Researcher: The target is a bacterial transcriptional regulator, possibly a single domain of it: MVLTFPIPYSRSSMTTQFVTLEINLQESPAQLLQAIETGLRLSGEPLRWAITDVDLSRQKAIVEAIVIS

The starting binder is this nanobody, numbered sequentially along its chain: QVQLQESGGGLVQAGGSLRLSCAASGGTRSIPTMGWFRQAPGKEREFVAASDVLFGSTYYADSVRGRFTISRDNAKNTVYLEMNSLKPEDTAVYYCAAIVTITSFGLGEENYDFWGQGTQVTVSS

Predicted structure:
């Protein structure tokens, strides 16, 4: 007797990746959010991000994120 | 991990002044937001003031606006609270708090990652 399973769904091509970006500081929360999202979408679809550091000498926010590519 | 150390608390007469300091250590470059909360006996902890480096802004609770001034020395990762025209109702334990990881731009208590042990401020009449 042979047991068969449905063919597994082929989502193995979706990958999550950890990325780090440096984003220029902005004048408002809305502008900074837009800059972060725009920058992250160059790497994939953002699942989650956080600002984890600020480099004031270079005026950068350090963003760590998980993207789906 | 970030460690916060408050100093400057004490006993002061009504109408007097105090300056609180909070030094952060164990962090990396700049801490995005540092601020102050306070808890009076029998009351819930409440927001007092905050300073962020992302937008260069300062924020105050209505009860302290015009009397308290928050300032920051980014090179030292230190925040200060200058408290003037103190009233007996300002009596509380004052807590320094920091937002190190920003996932939203809110300043509610739930957004603060690290907390100091608190410093007592007592304002006698």
């Amino acid at each position: 007797m042979v047991l068969t399973f449905p063919i597994p769904y082929s989502r193995s091509s979706m990958t999550t990746q950890f990325v780090t970006l440096e984003i220029n500081l902005q004048e408002s929360p809305a502008q900074l959010l837009q800059a972060i999202e725009t920058g992250l979408r160059l790497s994939g679809e953002p699942l989650r991000w956080a600002i984890t550091d600020v480099d004031l000498s270079r005026q950068k926010a350090i963003v760590e994120a998980i993207v789906i590519s | 991990q970030v460690q916060l150390q408050e100093s400057g608390g004490g006993l002061v007469q009504a109408g007097g002044s105090l300056r609180l300091s909070c030094a952060a250590s164990g962090g990396t470059r700049s801490i995005p937001t540092m601020g102050w909360f306070r808890q009076a006996p029998g009351k819930e902890r409440e927001f007092v003031a905050a300073s962020d480096v992302l937008f260069g802004s300062t924020y105050y609770a209505d009860s302290v606006r015009g009397r308290f001034t928050i300032s920051r020395d980014n090179a030292k990762n230190t925040v200060y609270l200058e408290m003037n025209s103190l009233k007996p109702e300002d009596t509380a334990v004052y807590y320094c708090a920091a937002i190190v990881t920003i996932t939203s731009f809110g300043l509610g208590e739930e957004n603060y990652d690290f907390w100091g042990q608190g410093t007592q401020v007592t304002v006698s009449s």

Modeller: Every structure and outcome here is a computed prediction rather than a laboratory measurement.

Researcher: Which way does the binder substitution pair L54F+F105K shift affinity?

Modeller: Sharply downward, by prediction. In the parent sequence, CDR2 Leu54 lies against target Leu32 and Ile51, and CDR3 Phe105 against target Pro29 and Leu32. The variant has no reliable pose. Crowding at 54 or a charge on nonpolar surface at 105 could be responsible.

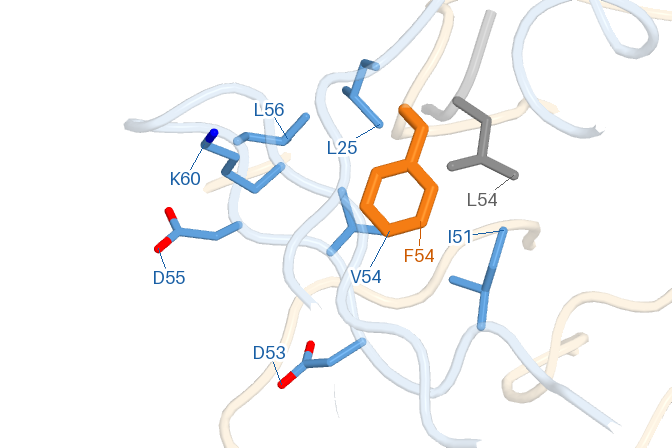
L54F overlaid on the parent's pose, old side chain gray and new orange, with target residues including Leu25, Ile51 and Val54 in blue. In every panel, a dashed line is a polar contact in that particular model; the discussion ignores those that don't recur across predictions.

Researcher: Does F105V strengthen or weaken the complex?

Modeller: It is predicted to weaken it greatly, leaving no dependable binding mode. Valine is hydrophobic, but probably too short to cover the target's helical Pro29 and Leu32.

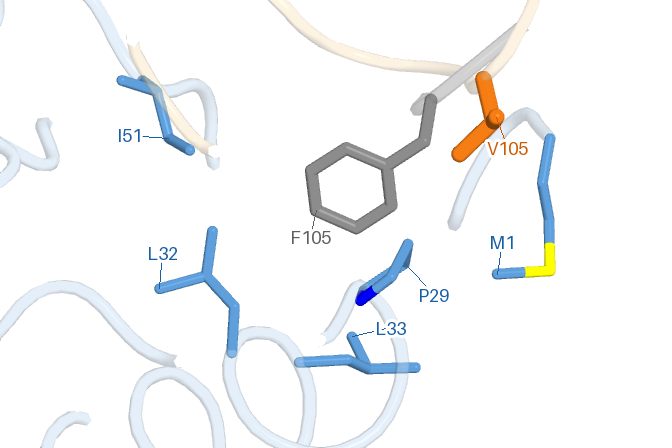
F105V with target Pro29, Leu32, Leu33 and Ile51.

Researcher: What does F105L do to binding?

Modeller: It weakens predicted binding. Leucine keeps target Pro29 but trades Leu32 for Leu33. It seems to fill this site better than valine, though less well than a flat ring.

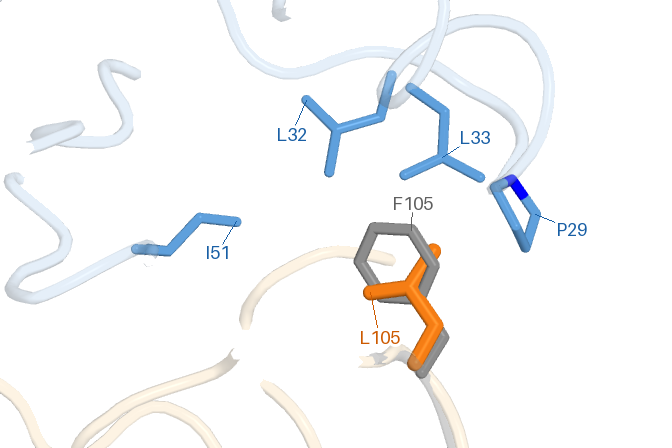
F105L beside target Pro29, Leu32 and Leu33.

Researcher: Does S30T, in CDR1, make the association less stable?

Modeller: No, the modelled association becomes more stable, and S30T enters the parent sequence. Serine touches target Val54 and Leu56, threonine only Leu56. Meanwhile binder Arg29 gives up its salt bridge to target Asp55 and hydrogen-bonds to the backbone of target Thr52. The branched threonine may help by repositioning the loop.

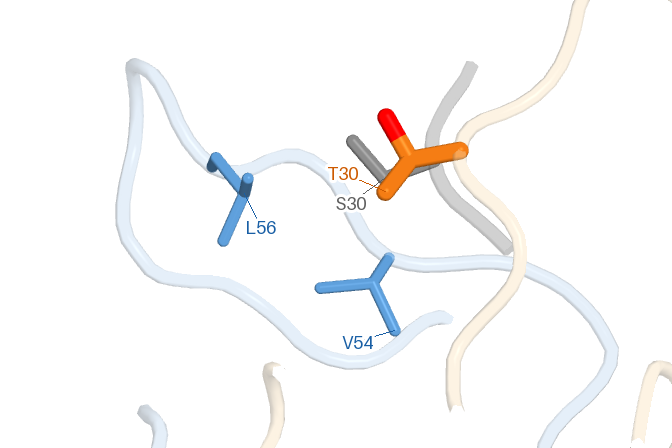
S30T with target Val54 and Leu56.

Researcher: Tell me what V53A+V100R does to the interaction.

Modeller: It is expected to loosen it. In CDR2, Ala53 keeps target Leu56 but loses target Val54. In CDR3, Arg100 only grazes target Ile51 and Thr52, as valine does. Binder Arg29 also loses its hydrogen bond. This step alone cannot apportion the loss.

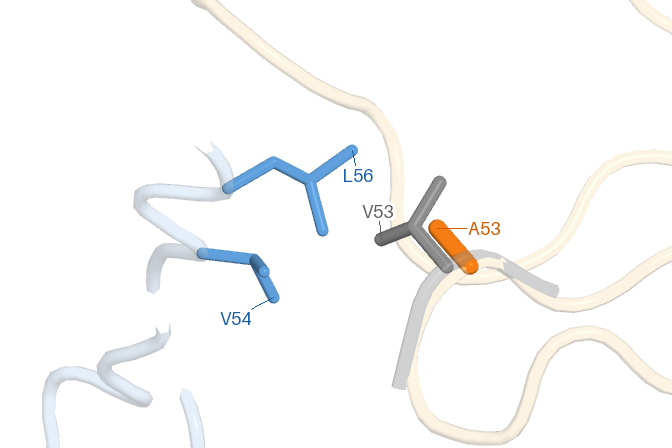
V53A beside target Val54 and Leu56.

Researcher: With F55D+F105N, does the binder hold on any differently?

Modeller: Yes, its predicted hold is far poorer, with no credible pose. In the parent sequence, CDR2 Phe55 covers target Ser28, Pro29 and Leu32, while Phe105 meets target Pro29, Leu32 and Ile51. Small polar replacements presumably leave that largely greasy patch uncovered.

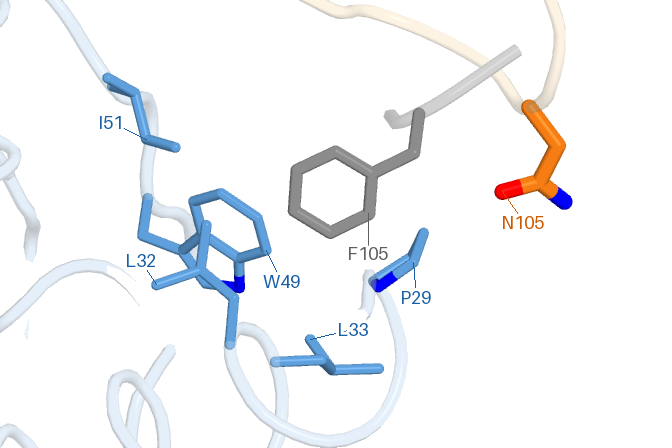
F105N overlaid on the parent's pose, near target Pro29, Leu32 and Ile51.

Researcher: Where does V53A alone move affinity?

Modeller: Downward, in the prediction. Alanine loses target Val54 and scarcely reaches Leu56. Binder Arg29 regains its salt bridge to target Asp55 but loses its bond to Thr52. Shortening residue 53 is therefore costly even without V100R, probably through lost packing.

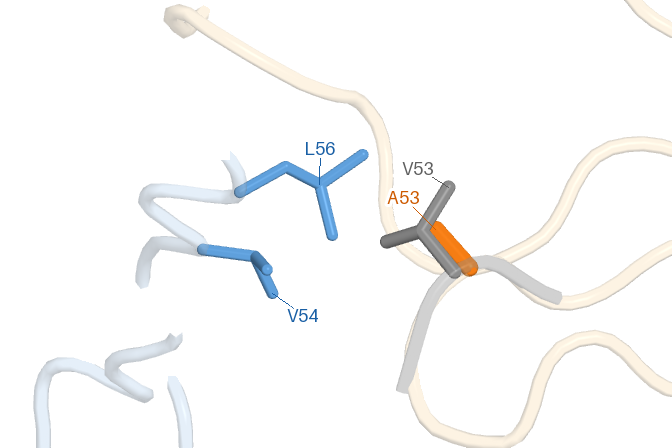
V53A with target Val54 and Leu56.

Researcher: Is the complex stronger or weaker with F105Y?

Modeller: Much weaker, as modelled, and no pose is trustworthy. Tyrosine adds only a hydroxyl, which may lack room or a hydrogen-bond partner among target Pro29, Leu32 and Ile51.

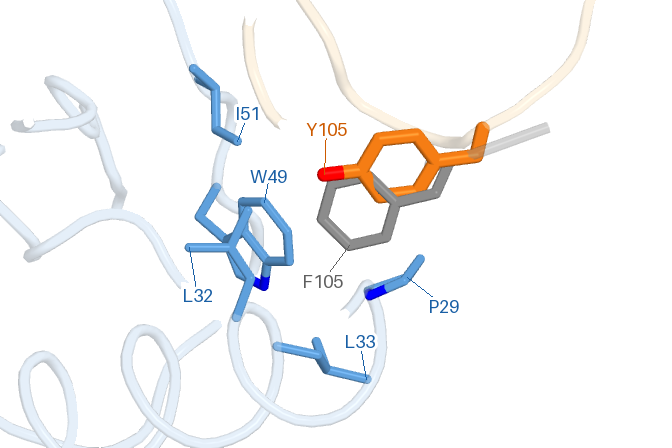
F105Y amid target Pro29, Leu32, Trp49 and Ile51.

Researcher: How does F55M affect binding?

Modeller: Predicted binding falls steeply, and the binder cannot be placed reliably. Methionine is nonpolar but flexible, and probably cannot reproduce the ring's broad face against target Ser28, Pro29 and Leu32.

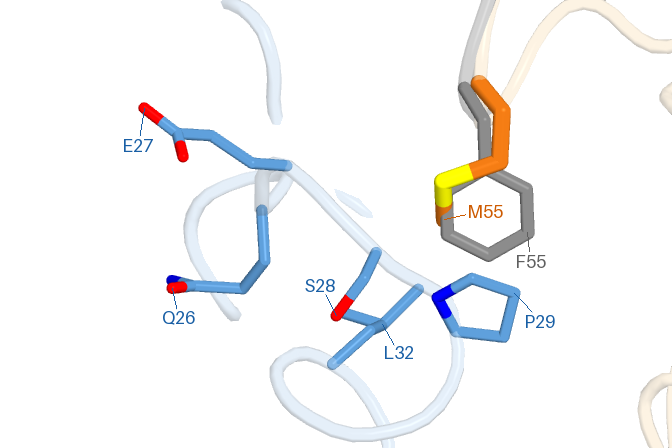
F55M near target Ser28, Pro29 and Leu32.

Researcher: Does F55S destabilize the association?

Modeller: Yes, severely in the prediction, with no convincing arrangement. Serine is small and polar, so it likely buries little of the target surface around Pro29.

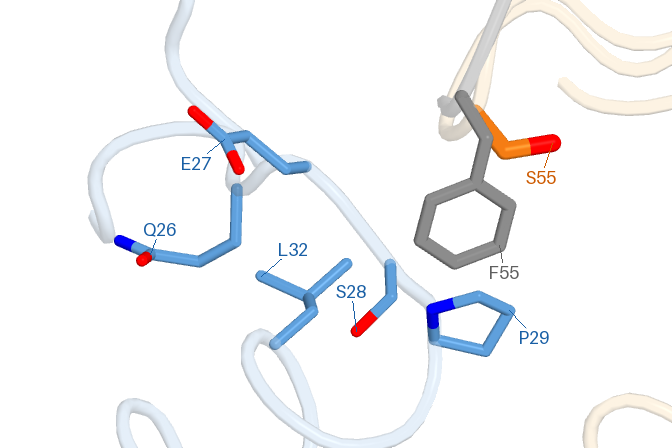
F55S with target Ser28, Pro29 and Leu32.

Researcher: What happens to the interaction with T30I+F105L?

Modeller: Nothing notable; the predicted interaction holds, and the parent sequence stays. Binder Ile30 reaches target Val54 as well as Leu56, while Leu105 exchanges target Leu32 and Ile51 for Leu33. Since F105L alone is unfavorable in the starting design, Ile30 may be compensating, though no step isolates it.

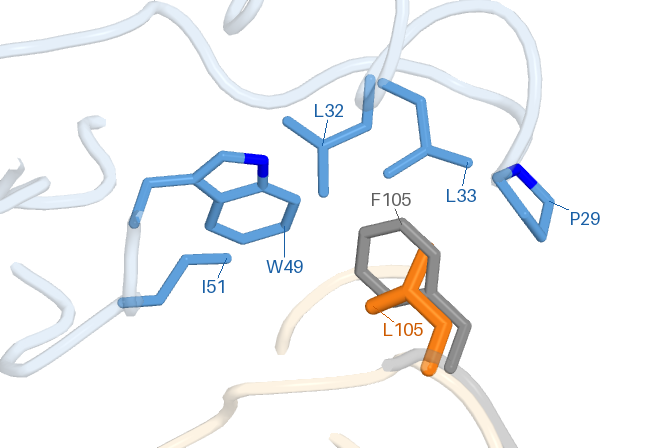
F105L among target Pro29, Leu32, Leu33 and Ile51.

Researcher: Does swapping in F55N change the binder's hold?

Modeller: Yes, it is expected to lose much of its hold, and no clear pose emerges. Asparagine's amide is costly to pull out of water, and target Pro29 and Leu32 probably offer little in return.

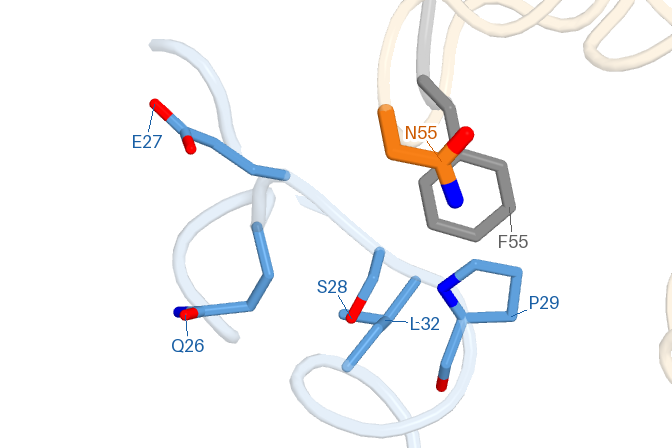
F55N beside target Ser28, Pro29 and Leu32.

Researcher: In which direction does F55I take affinity?

Modeller: Computed affinity drops. Isoleucine keeps target Ser28 and Pro29 and adds Glu27, but both it and binder Leu54 lose target Leu32. Its stiffer hydrophobic bulk may explain why it fares better than methionine, while still falling short of the ring.

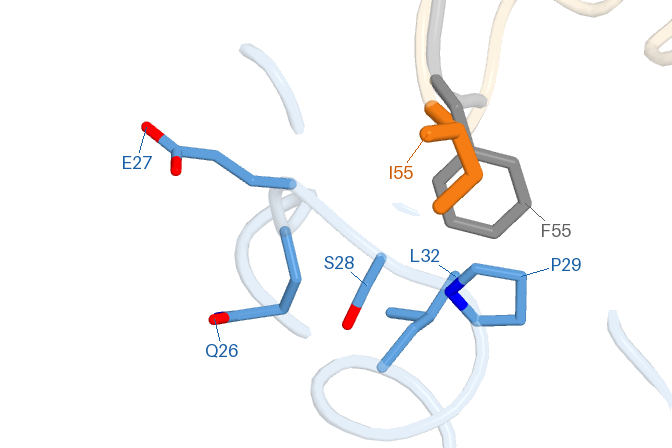
F55I with target Glu27, Ser28, Pro29 and Leu32.

Researcher: Does R29W+T101W strengthen or weaken the complex?

Modeller: It weakens the modelled complex considerably. In CDR1, Trp29 still touches target Asp53 but lacks arginine's bond to the Thr52 backbone. In CDR3, Trp101 rests on target Thr52, which threonine only brushes, and binder Thr30 gains a backbone hydrogen bond to target Asp53. Losing arginine near an acidic residue may outweigh those gains, but either substitution could be responsible.

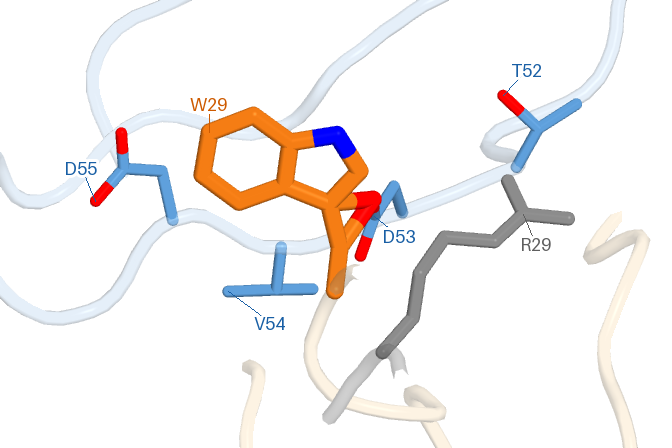
R29W near target Thr52, Asp53 and Asp55.

Researcher: What is the effect of L54H on binding?

Modeller: Predicted binding is far weaker, without a dependable pose. The polar imidazole probably suits the hydrophobic surface around target Leu32 and Ile51 much less well than leucine does.

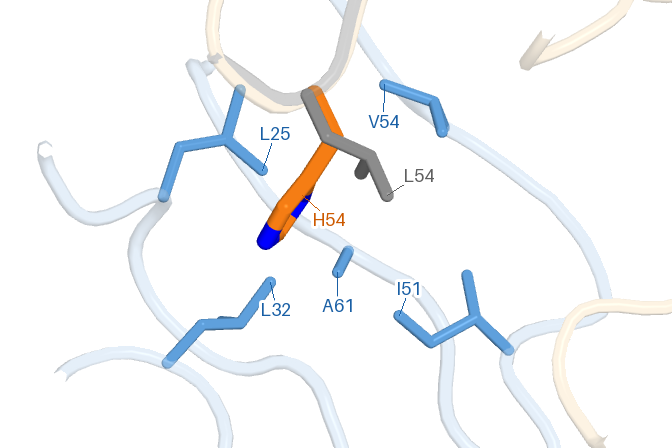
L54H overlaid on the parent's pose, near target Leu25, Leu32 and Ile51.

Researcher: Is the association less stable with P32L, in CDR1?

Modeller: No, it is predicted to be more stable, and P32L joins the parent sequence. Proline touches only target Val54, whereas leucine spans Ile51, Asp53 and Val54 on that strand. Binder Thr30 also gains hydrogen bonds to target Asp53. These gains apparently outweigh the packing lost by binder Val53 and Leu54.

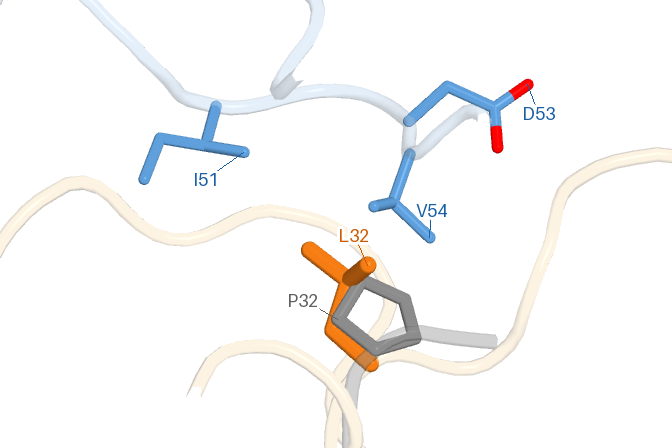
P32L with target Ile51, Asp53 and Val54.

Researcher: Tell me what F105Y does to the interaction on this background.

Modeller: It loosens the computed interaction greatly. Tyrosine retains target Pro29 but loses Leu32 and Ile51, again suggesting that the hydroxyl keeps the ring from seating.

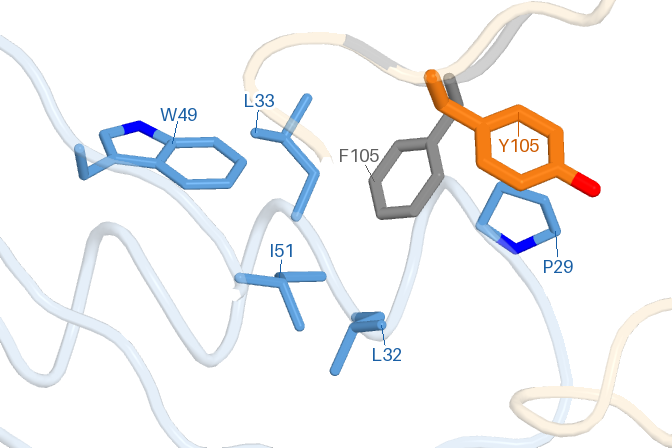
F105Y beside target Pro29, Leu32 and Ile51.

Researcher: With V53I+L54V, does the binder hold on any differently?

Modeller: Yes, it is predicted to hold on better, and both substitutions enter the parent sequence. Binder Ile53 packs against target Val54, which the shorter valine only skims. Binder residue 54 goes from packing on that same residue to light contact with it and with target Leu25, Gln26 and Leu32. Binder Phe105 gains target Trp49, although Thr30 loses its backbone bond to target Asp53. Redistributing bulk may improve the fit, but neither substitution can be credited alone.

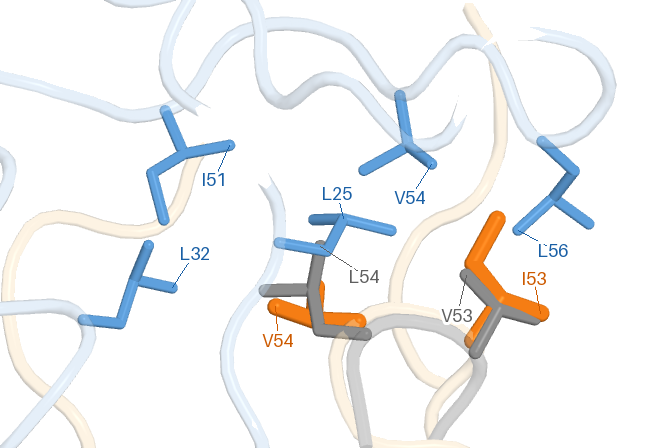
V53I+L54V with target Leu25, Leu32, Val54 and Leu56.

Researcher: Which way does T101F shift affinity?

Modeller: Neither way; predicted affinity is about unchanged, so the parent sequence stays. Threonine lightly touches target Ala50 and Ile51, while phenylalanine lies against Thr52. Binder Arg29 loses its bond to that residue's backbone, possibly cancelling the gain.

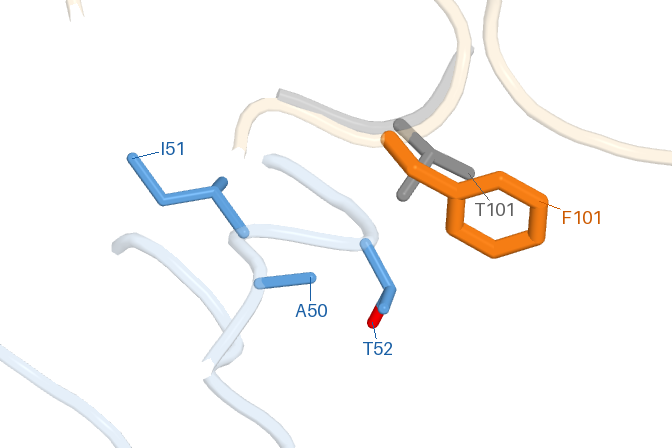
T101F near target Ala50, Ile51 and Thr52.

Researcher: Which design is best overall?

Modeller: The one carrying S30T+P32L+V53I+L54V, which has a confidently modelled interface and is predicted to bind far better than the start: QVQLQESGGGLVQAGGSLRLSCAASGGTRTILTMGWFRQAPGKEREFVAASDIVFGSTYYADSVRGRFTISRDNAKNTVYLEMNSLKPEDTAVYYCAAIVTITSFGLGEENYDFWGQGTQVTVSS

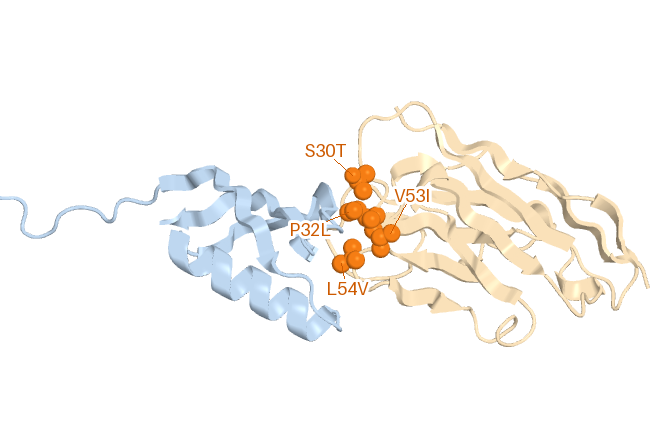
The final complex, target pale blue and binder pale orange, with the side chains of S30T+P32L+V53I+L54V as orange spheres.

Researcher: What does this target want from a binder?

Modeller: The predictions favor phenylalanine at binder positions 55 and 105, covering target Pro29 and Leu32, with Phe105 extending to target Trp49 and Ile51. Along the target's strand, they favor hydrophobic packing from binder Leu32 and Ile53, the latter paired with valine at 54, while binder Ile102 packs against target Ile51 and pairs with its backbone. Binder Arg29 and Thr30 supply hydrogen bonds to the target's Thr52 backbone and Asp53, respectively.

They disfavor replacing either phenylalanine, especially with a polar residue, and even tyrosine at 105 or methionine at 55 fares badly. Alanine at binder 53, histidine at 54 and paired tryptophans at 29 and 101 are also best avoided.